Q: What is the starting design, and how does it sit?

A: It is a 76-residue minibinder against the bacterial phosphate transport accessory protein PhoU.

Target: MGGDRVLSLNIRASLEEDLRMLEEKMLKLASFSKEALANAMRALVHQDLDLANEIIKNDDVLDDLTIDLDRSCVEVIARRQPLARDLRTITTIMKMIVDLERIGDLAVNIARIVLAIGKEPFIKPLIDLPRMAEHAQKMLDMAIDAFLKRDVKEAYEVCKMDNFLDDLERQIVSELFFLMLENPGRTLKQGVQLMFVARHLERVGDHTTNLAEKVIYMITGELIRSSEIR

Starting binder: MSEEFDIIFSKEDLEELIDMMAKLVHYPKETGNPKAESLKKLAIRIAKSKAEILLENGVIDQEEFNEILEDLKKKF

Predicted starting complex, target first:
Amino acid sequence: MGGDRVLSLNIRASLEEDLRMLEEKMLKLASFSKEALANAMRALVHQDLDLANEIIKNDDVLDDLTIDLDRSCVEVIARRQPLARDLRTITTIMKMIVDLERIGDLAVNIARIVLAIGKEPFIKPLIDLPRMAEHAQKMLDMAIDAFLKRDVKEAYEVCKMDNFLDDLERQIVSELFFLMLENPGRTLKQGVQLMFVARHLERVGDHTTNLAEKVIYMITGELIRSSEIR
Amino acid sequence: MSEEFDIIFSKEDLEELIDMMAKLVHYPKETGNPKAESLKKLAIRIAKSKAEILLENGVIDQEEFNEILEDLKKKF
């Protein structure tokens, strides 16, 4: 009887160590994607072409982090055969990889637009685009925090926050469209480029609500759509 | 600097651009936006111009180009 209890504790300790390792790798991936997004916006605002190139080159690191975490999740499932909540935790991490990778890819897309604009003067002040980016980064921080704390209320709040990004994208696209109507010869190319920056930031918001939905599923076992909450 | 200096433009990018412009044109109609017709014309011109570039570069074929033009009539 005592030997069975010790063996059970060792099996649980090994699984808990593996889960902690997976969470640490997921946090590293999330940090990388958030930093890529923040740097892409800094490169845009300052027209820093060297920083934009660095973000694009670092896409290989993003790929490596996603592959490593995905492989580690599969290996832990195979080795430990986790059940119930532990299996849901690992499968949630596996699903979160997709959204975190997409956020990093969107940062690369913004960096490519920075290179395309180059040193051309902006057709309008960039006030609302940095505001969108700050809001999206806050949503990402909150989604990751909700995961770590198993905080379902915080995850629901992330889903509600996406409305601000949707509204701000619509406002920015409208302003650019009217500017392009008034002065198409000089504003059309950059107007479209800045519209895509706004779209990429709105898609970062979409992916953070996907993260929050996955956190809600992990905690409750219920699948919901963020559009039904908003 | 490489050709990445010019914006990367795929068929999916064009579809997203059309979506953004269509959503804008349709939302202000109940407020009597005085420039709604001009915005529709501009949106169609932008989308057609970008589609012509994609066709010329072989990113889409003639059938896909024609489908995009028909979609523009439907959406605008």

Its first helix lies along target Phe196, Met195 and Phe177, with salt bridges to Arg199 and Arg203. Its second covers target Phe177, Phe178 and Leu181. Every structure here, and every gain, loss or neutral effect, is a computational estimate rather than a measurement.

Q: How would binding shift if the binder took on isoleucine 8 to aspartate and methionine 20 to tyrosine?

A: It would probably weaken sharply, and no reliable pose emerges. In the parent, the best design so far, loop residue Ile8 only grazes target Arg112, while Met20 lies against target Met195, Phe196 and Arg199. A rigid ring may fit poorly there, but either substitution could be responsible.

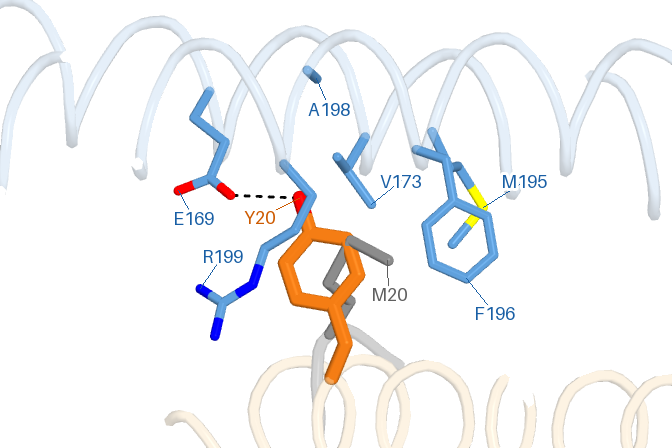
Methionine 20 to tyrosine near target Met195, Phe196 and Arg199, with the old side chain gray, the new orange and target residues blue. Each close-up shows one of several predicted models, with close polar atoms joined by dashes; a bond that most other predictions lack is treated as absent in the text.

Q: Is leucine 17 to tyrosine harmful or helpful?

A: Harmful, by prediction. The tyrosine keeps this first-helix position's contacts with target Val192 and Phe196, but the pose shifts and binder Phe9 and Leu39 each lose an aromatic partner. The patch seems to suit leucine's shape better.

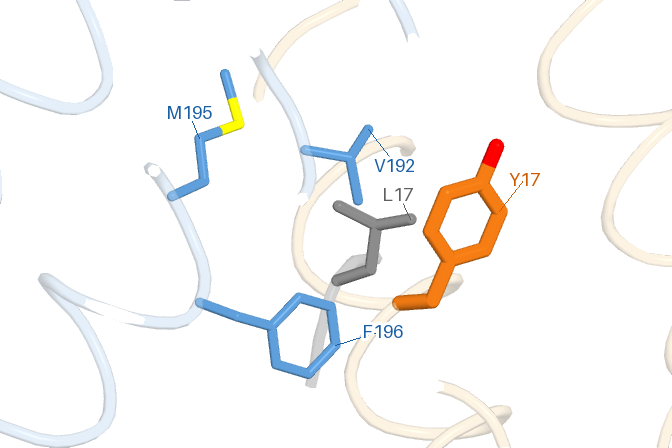
Leucine 17 to tyrosine beside target Val192, Met195 and Phe196.

Q: Which way do isoleucine 7 to valine and proline 28 to lysine move affinity?

A: Upward; affinity likely rises. Loop residue Ile7 hardly reaches the target, whereas valine nestles against target Ile113, Gln193 and Phe196. In the first helix, Pro28 has no lasting contact, whereas lysine hydrogen-bonds to target Ser174 and leans on Phe178. Either could explain the gain, and this variant becomes the parent.

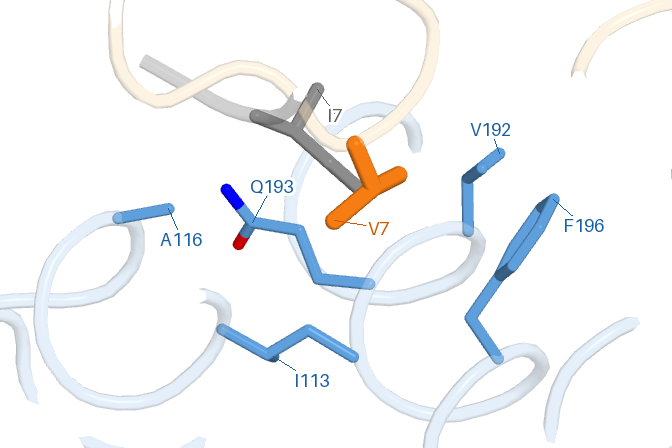
Isoleucine 7 to valine near target Ile113, Gln193 and Phe196.

Q: How would binding respond to methionine 21 to isoleucine with alanine 43 to isoleucine?

A: It would likely weaken. Both original residues touch target Phe177, one from each helix, and neither isoleucine does. The pose shifts, and binder Leu17 loses target Val192 and Phe196. Branched side chains may fit awkwardly around Phe177.

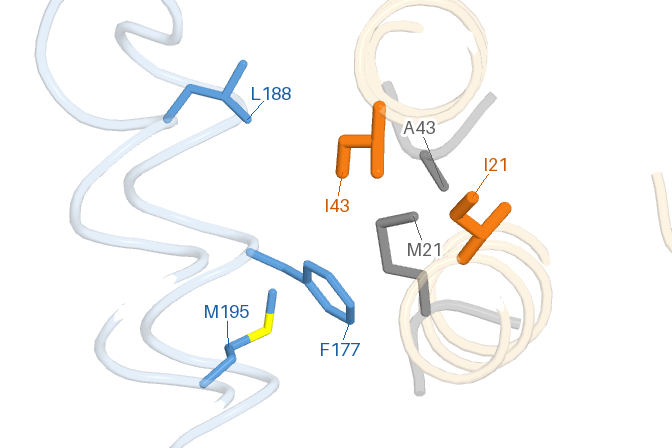
Methionine 21 and alanine 43, each to isoleucine, near target Phe177, Leu188 and Met195.

Q: Does asparagine 33 to arginine help or harm?

A: It is predicted to do considerable harm. This loop asparagine only brushes target Phe178, the arginine finds no stable partner, and binder Val7 loses target Phe196. These small changes do not explain so large a drop.

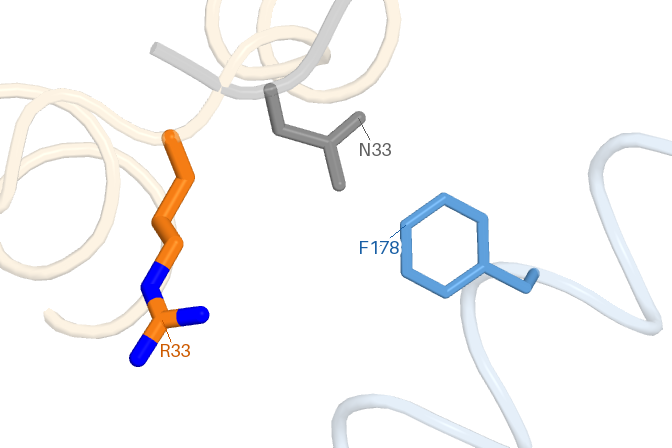
Asparagine 33 to arginine near target Phe178.

Q: Where does affinity go with methionine 21 to valine and asparagine 33 to tryptophan?

A: Probably steeply downward, with no dependable pose. Valine may be too short to reach target Phe177 as Met21 does, and the loop between the helices may need its asparagine. The two effects cannot be separated.

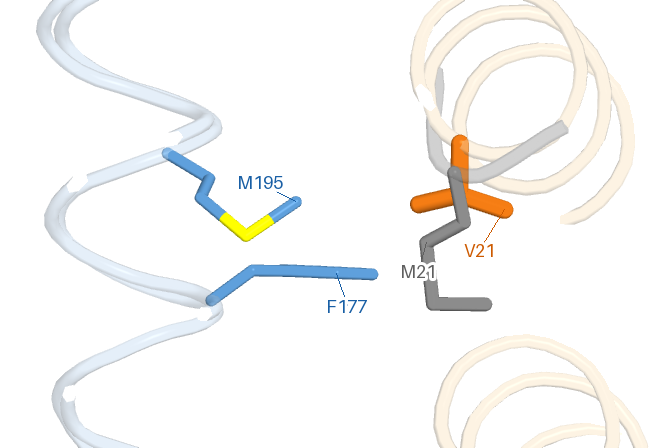
Methionine 21 to valine near target Phe177 and Met195.

Q: What would leucine 42 to valine do to binding?

A: It would likely weaken it greatly. From the second helix, Leu42 spans target Phe177, Met180 and Leu181. Valine retains only Leu181, which binder Ser38 stops touching. Leucine's extra reach appears necessary to fill this hydrophobic patch.

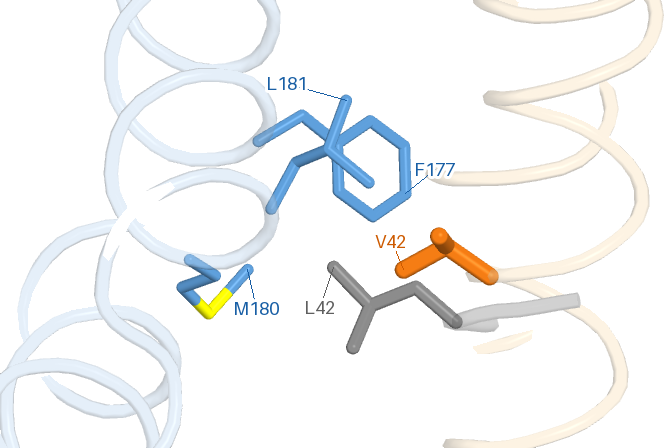
Leucine 42 to valine beside target Phe177, Met180 and Leu181.

Q: Is leucine 17 to valine with leucine 24 to alanine helpful or harmful?

A: Probably harmful. Position 17 keeps target Phe196 but loses Val192. Position 24, further along the first helix, keeps target Phe177 but loses Val173 and Ser174. Both shorter side chains presumably bury less surface.

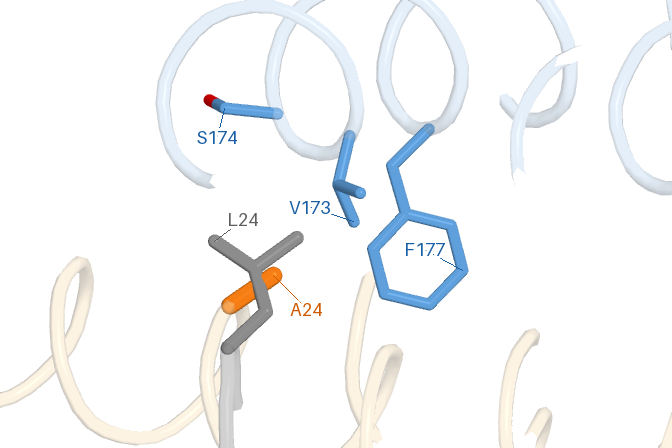
Leucine 24 to alanine near target Val173, Ser174 and Phe177.

Q: Predict the direction for leucine 17 to proline.

A: Downward; affinity likely plunges, and the model settles on no trustworthy pose. Proline lacks a backbone hydrogen-bond donor, so it probably disrupts the first helix, besides removing the leucine that meets target Val192 and Phe196.

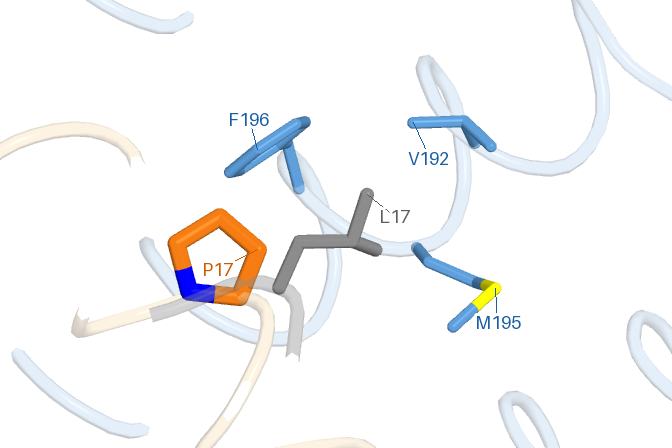
Leucine 17 to proline near target Val192, Met195 and Phe196.

Q: How would binding shift with methionine 21 to leucine and leucine 39 to aspartate?

A: It would probably weaken substantially. Leu21 keeps target Phe177 and adds Met195. In the second helix, however, Leu39 touches target Phe177, Phe178 and Leu181, and aspartate keeps only Phe177. A charge on this oily patch is the likelier culprit, though it is not tested alone.

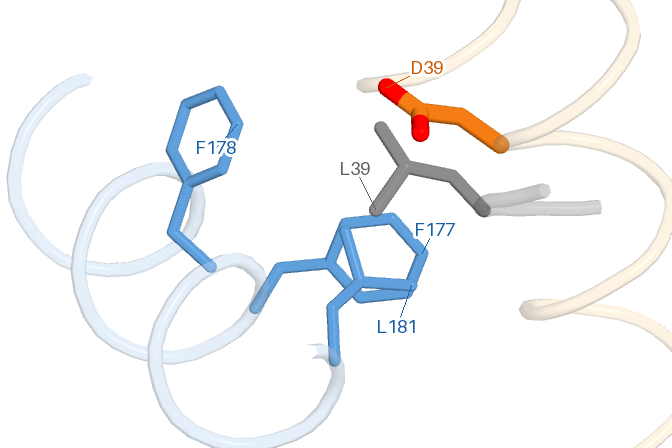
Leucine 39 to aspartate beside target Phe177, Phe178 and Leu181.

Q: Does leucine 39 to phenylalanine with alanine 43 to threonine help or harm the complex?

A: It is expected to harm it. Phe39 keeps target Phe177 and Leu181 but loses Phe178, and Thr43 only skims Phe177, which alanine rests against. Added bulk may spoil the second helix's fit, through either substitution.

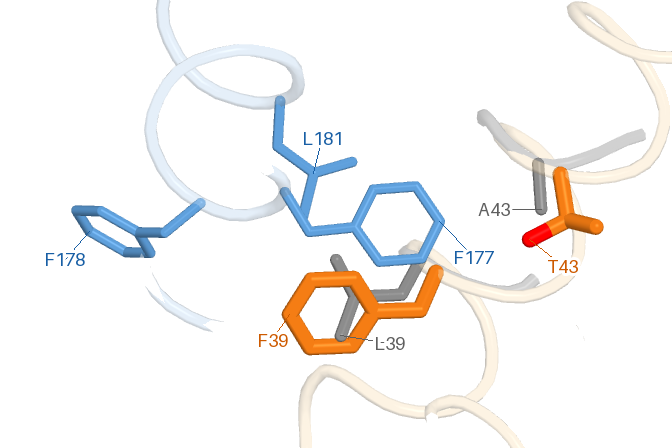
Leucine 39 to phenylalanine and alanine 43 to threonine near target Phe177, Phe178 and Leu181.

Q: Which way does lysine 28 to arginine move affinity?

A: Downward; it likely drops. Arginine preserves the positive charge, the hydrogen bond to target Ser174 and the contact with Phe178, so the contacts leave this loss unexplained.

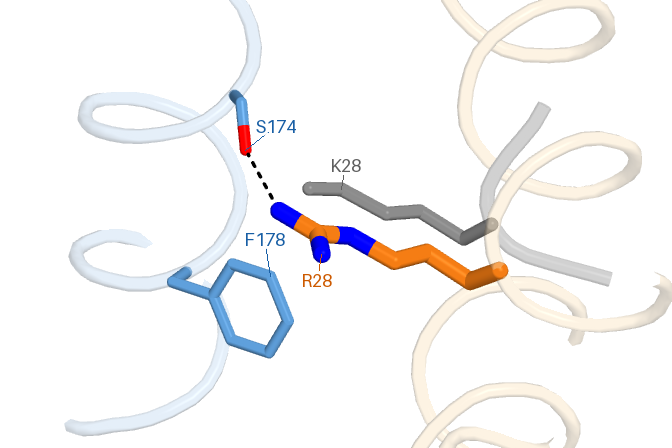
Lysine 28 to arginine beside target Ser174 and Phe178.

Q: What would leucine 24 to tryptophan with leucine 42 to glycine do?

A: Binding would likely weaken severely. Trp24 retains target Val173, Ser174 and Phe177, but Gly42 loses Met180 and scarcely reaches Phe177 or Leu181. Glycine also tends to destabilize helices. Since valine at 42 alone is costly, glycine is the likelier cause.

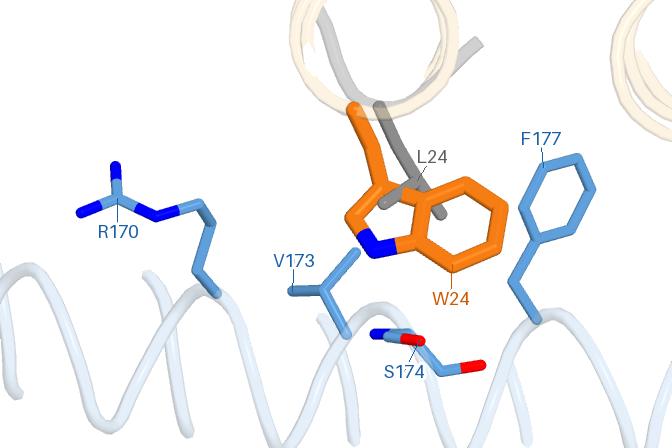
Leucine 24 to tryptophan near target Arg170, Val173, Ser174 and Phe177.

Q: Is tyrosine 27 to phenylalanine harmful or helpful?

A: Neither; it is predicted to be roughly neutral. Tyr27, in the first helix, rests against target Arg170. Without the hydroxyl, the ring has no persistent contact, which suggests this interaction contributes little.

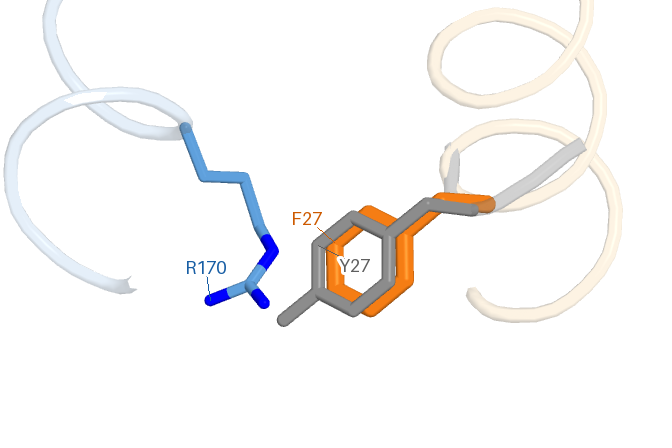
Tyrosine 27 to phenylalanine near target Arg170.

Q: Predict the direction for phenylalanine 5 to tyrosine.

A: Neither direction; affinity is likely about unchanged. Phe5, in the N-terminal loop, touches target Ala116, while tyrosine holds no regular contact. That contact seems dispensable.

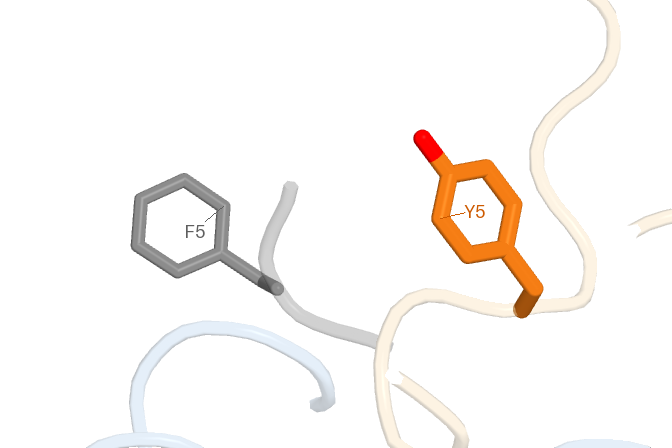
Phenylalanine 5 to tyrosine, with the old binder laid onto the new pose and no target residue close enough to draw.

Q: How would binding shift with leucine 24 to glutamine?

A: It would probably strengthen. Glutamine keeps leucine's contacts with target Val173, Ser174 and Phe177 and adds a hydrogen bond to the backbone of Arg170. Its methylenes apparently preserve the packing while its amide supplies a polar anchor. Binder Phe9 and Asp13 replace Val7 and Ile8 against target Phe196, and binder Val25 reaches Phe177. This substitution is kept.

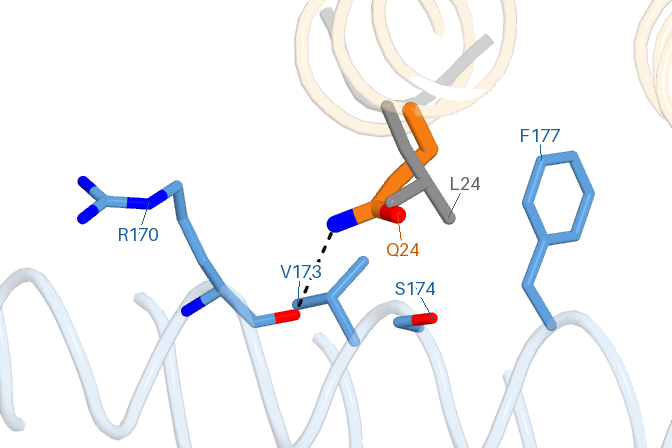
Leucine 24 to glutamine beside target Arg170, Val173, Ser174 and Phe177.

Q: Which design is best overall?

A: The one combining isoleucine 7 to valine, proline 28 to lysine and leucine 24 to glutamine. It is predicted to bind far better than the start, with a confidently modelled interface.

Final binder: MSEEFDVIFSKEDLEELIDMMAKQVHYKKETGNPKAESLKKLAIRIAKSKAEILLENGVIDQEEFNEILEDLKKKF

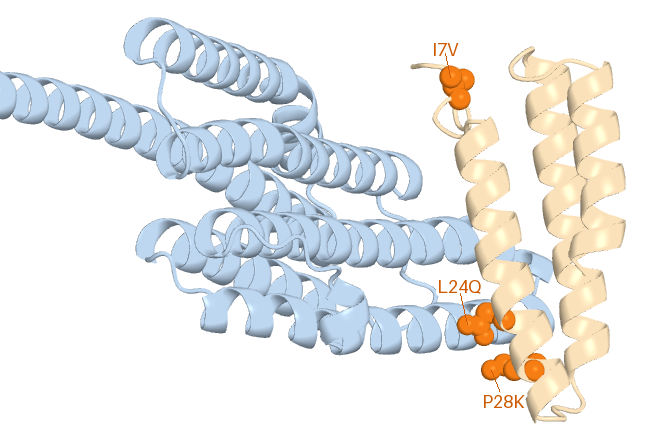
The final complex, with the target pale blue, the binder pale orange and the side chains that differ from the start as orange spheres.

Q: What does this target want from a binder?

A: The predictions favor closely fitted nonpolar side chains on two patches. Binder Leu17 and Met20 cover the area around target Phe196, with Glu16 forming a salt bridge to target Arg203. Binder Met21, Leu39, Leu42 and a small Ala43 surround target Phe177. The evidence is clearest for leucine at 17 and 42, since the other nonpolar positions change only in pairs.

Near target Arg170 and Ser174, the predictions favor long hydrogen-bonding side chains: glutamine at binder position 24, and lysine rather than arginine at 28. Positions 5 and 27 tolerate either phenylalanine or tyrosine. They disfavor shortening Leu42, putting tyrosine or proline at 17, replacing Asn33 with a large residue and, more tentatively, placing a charge at 39.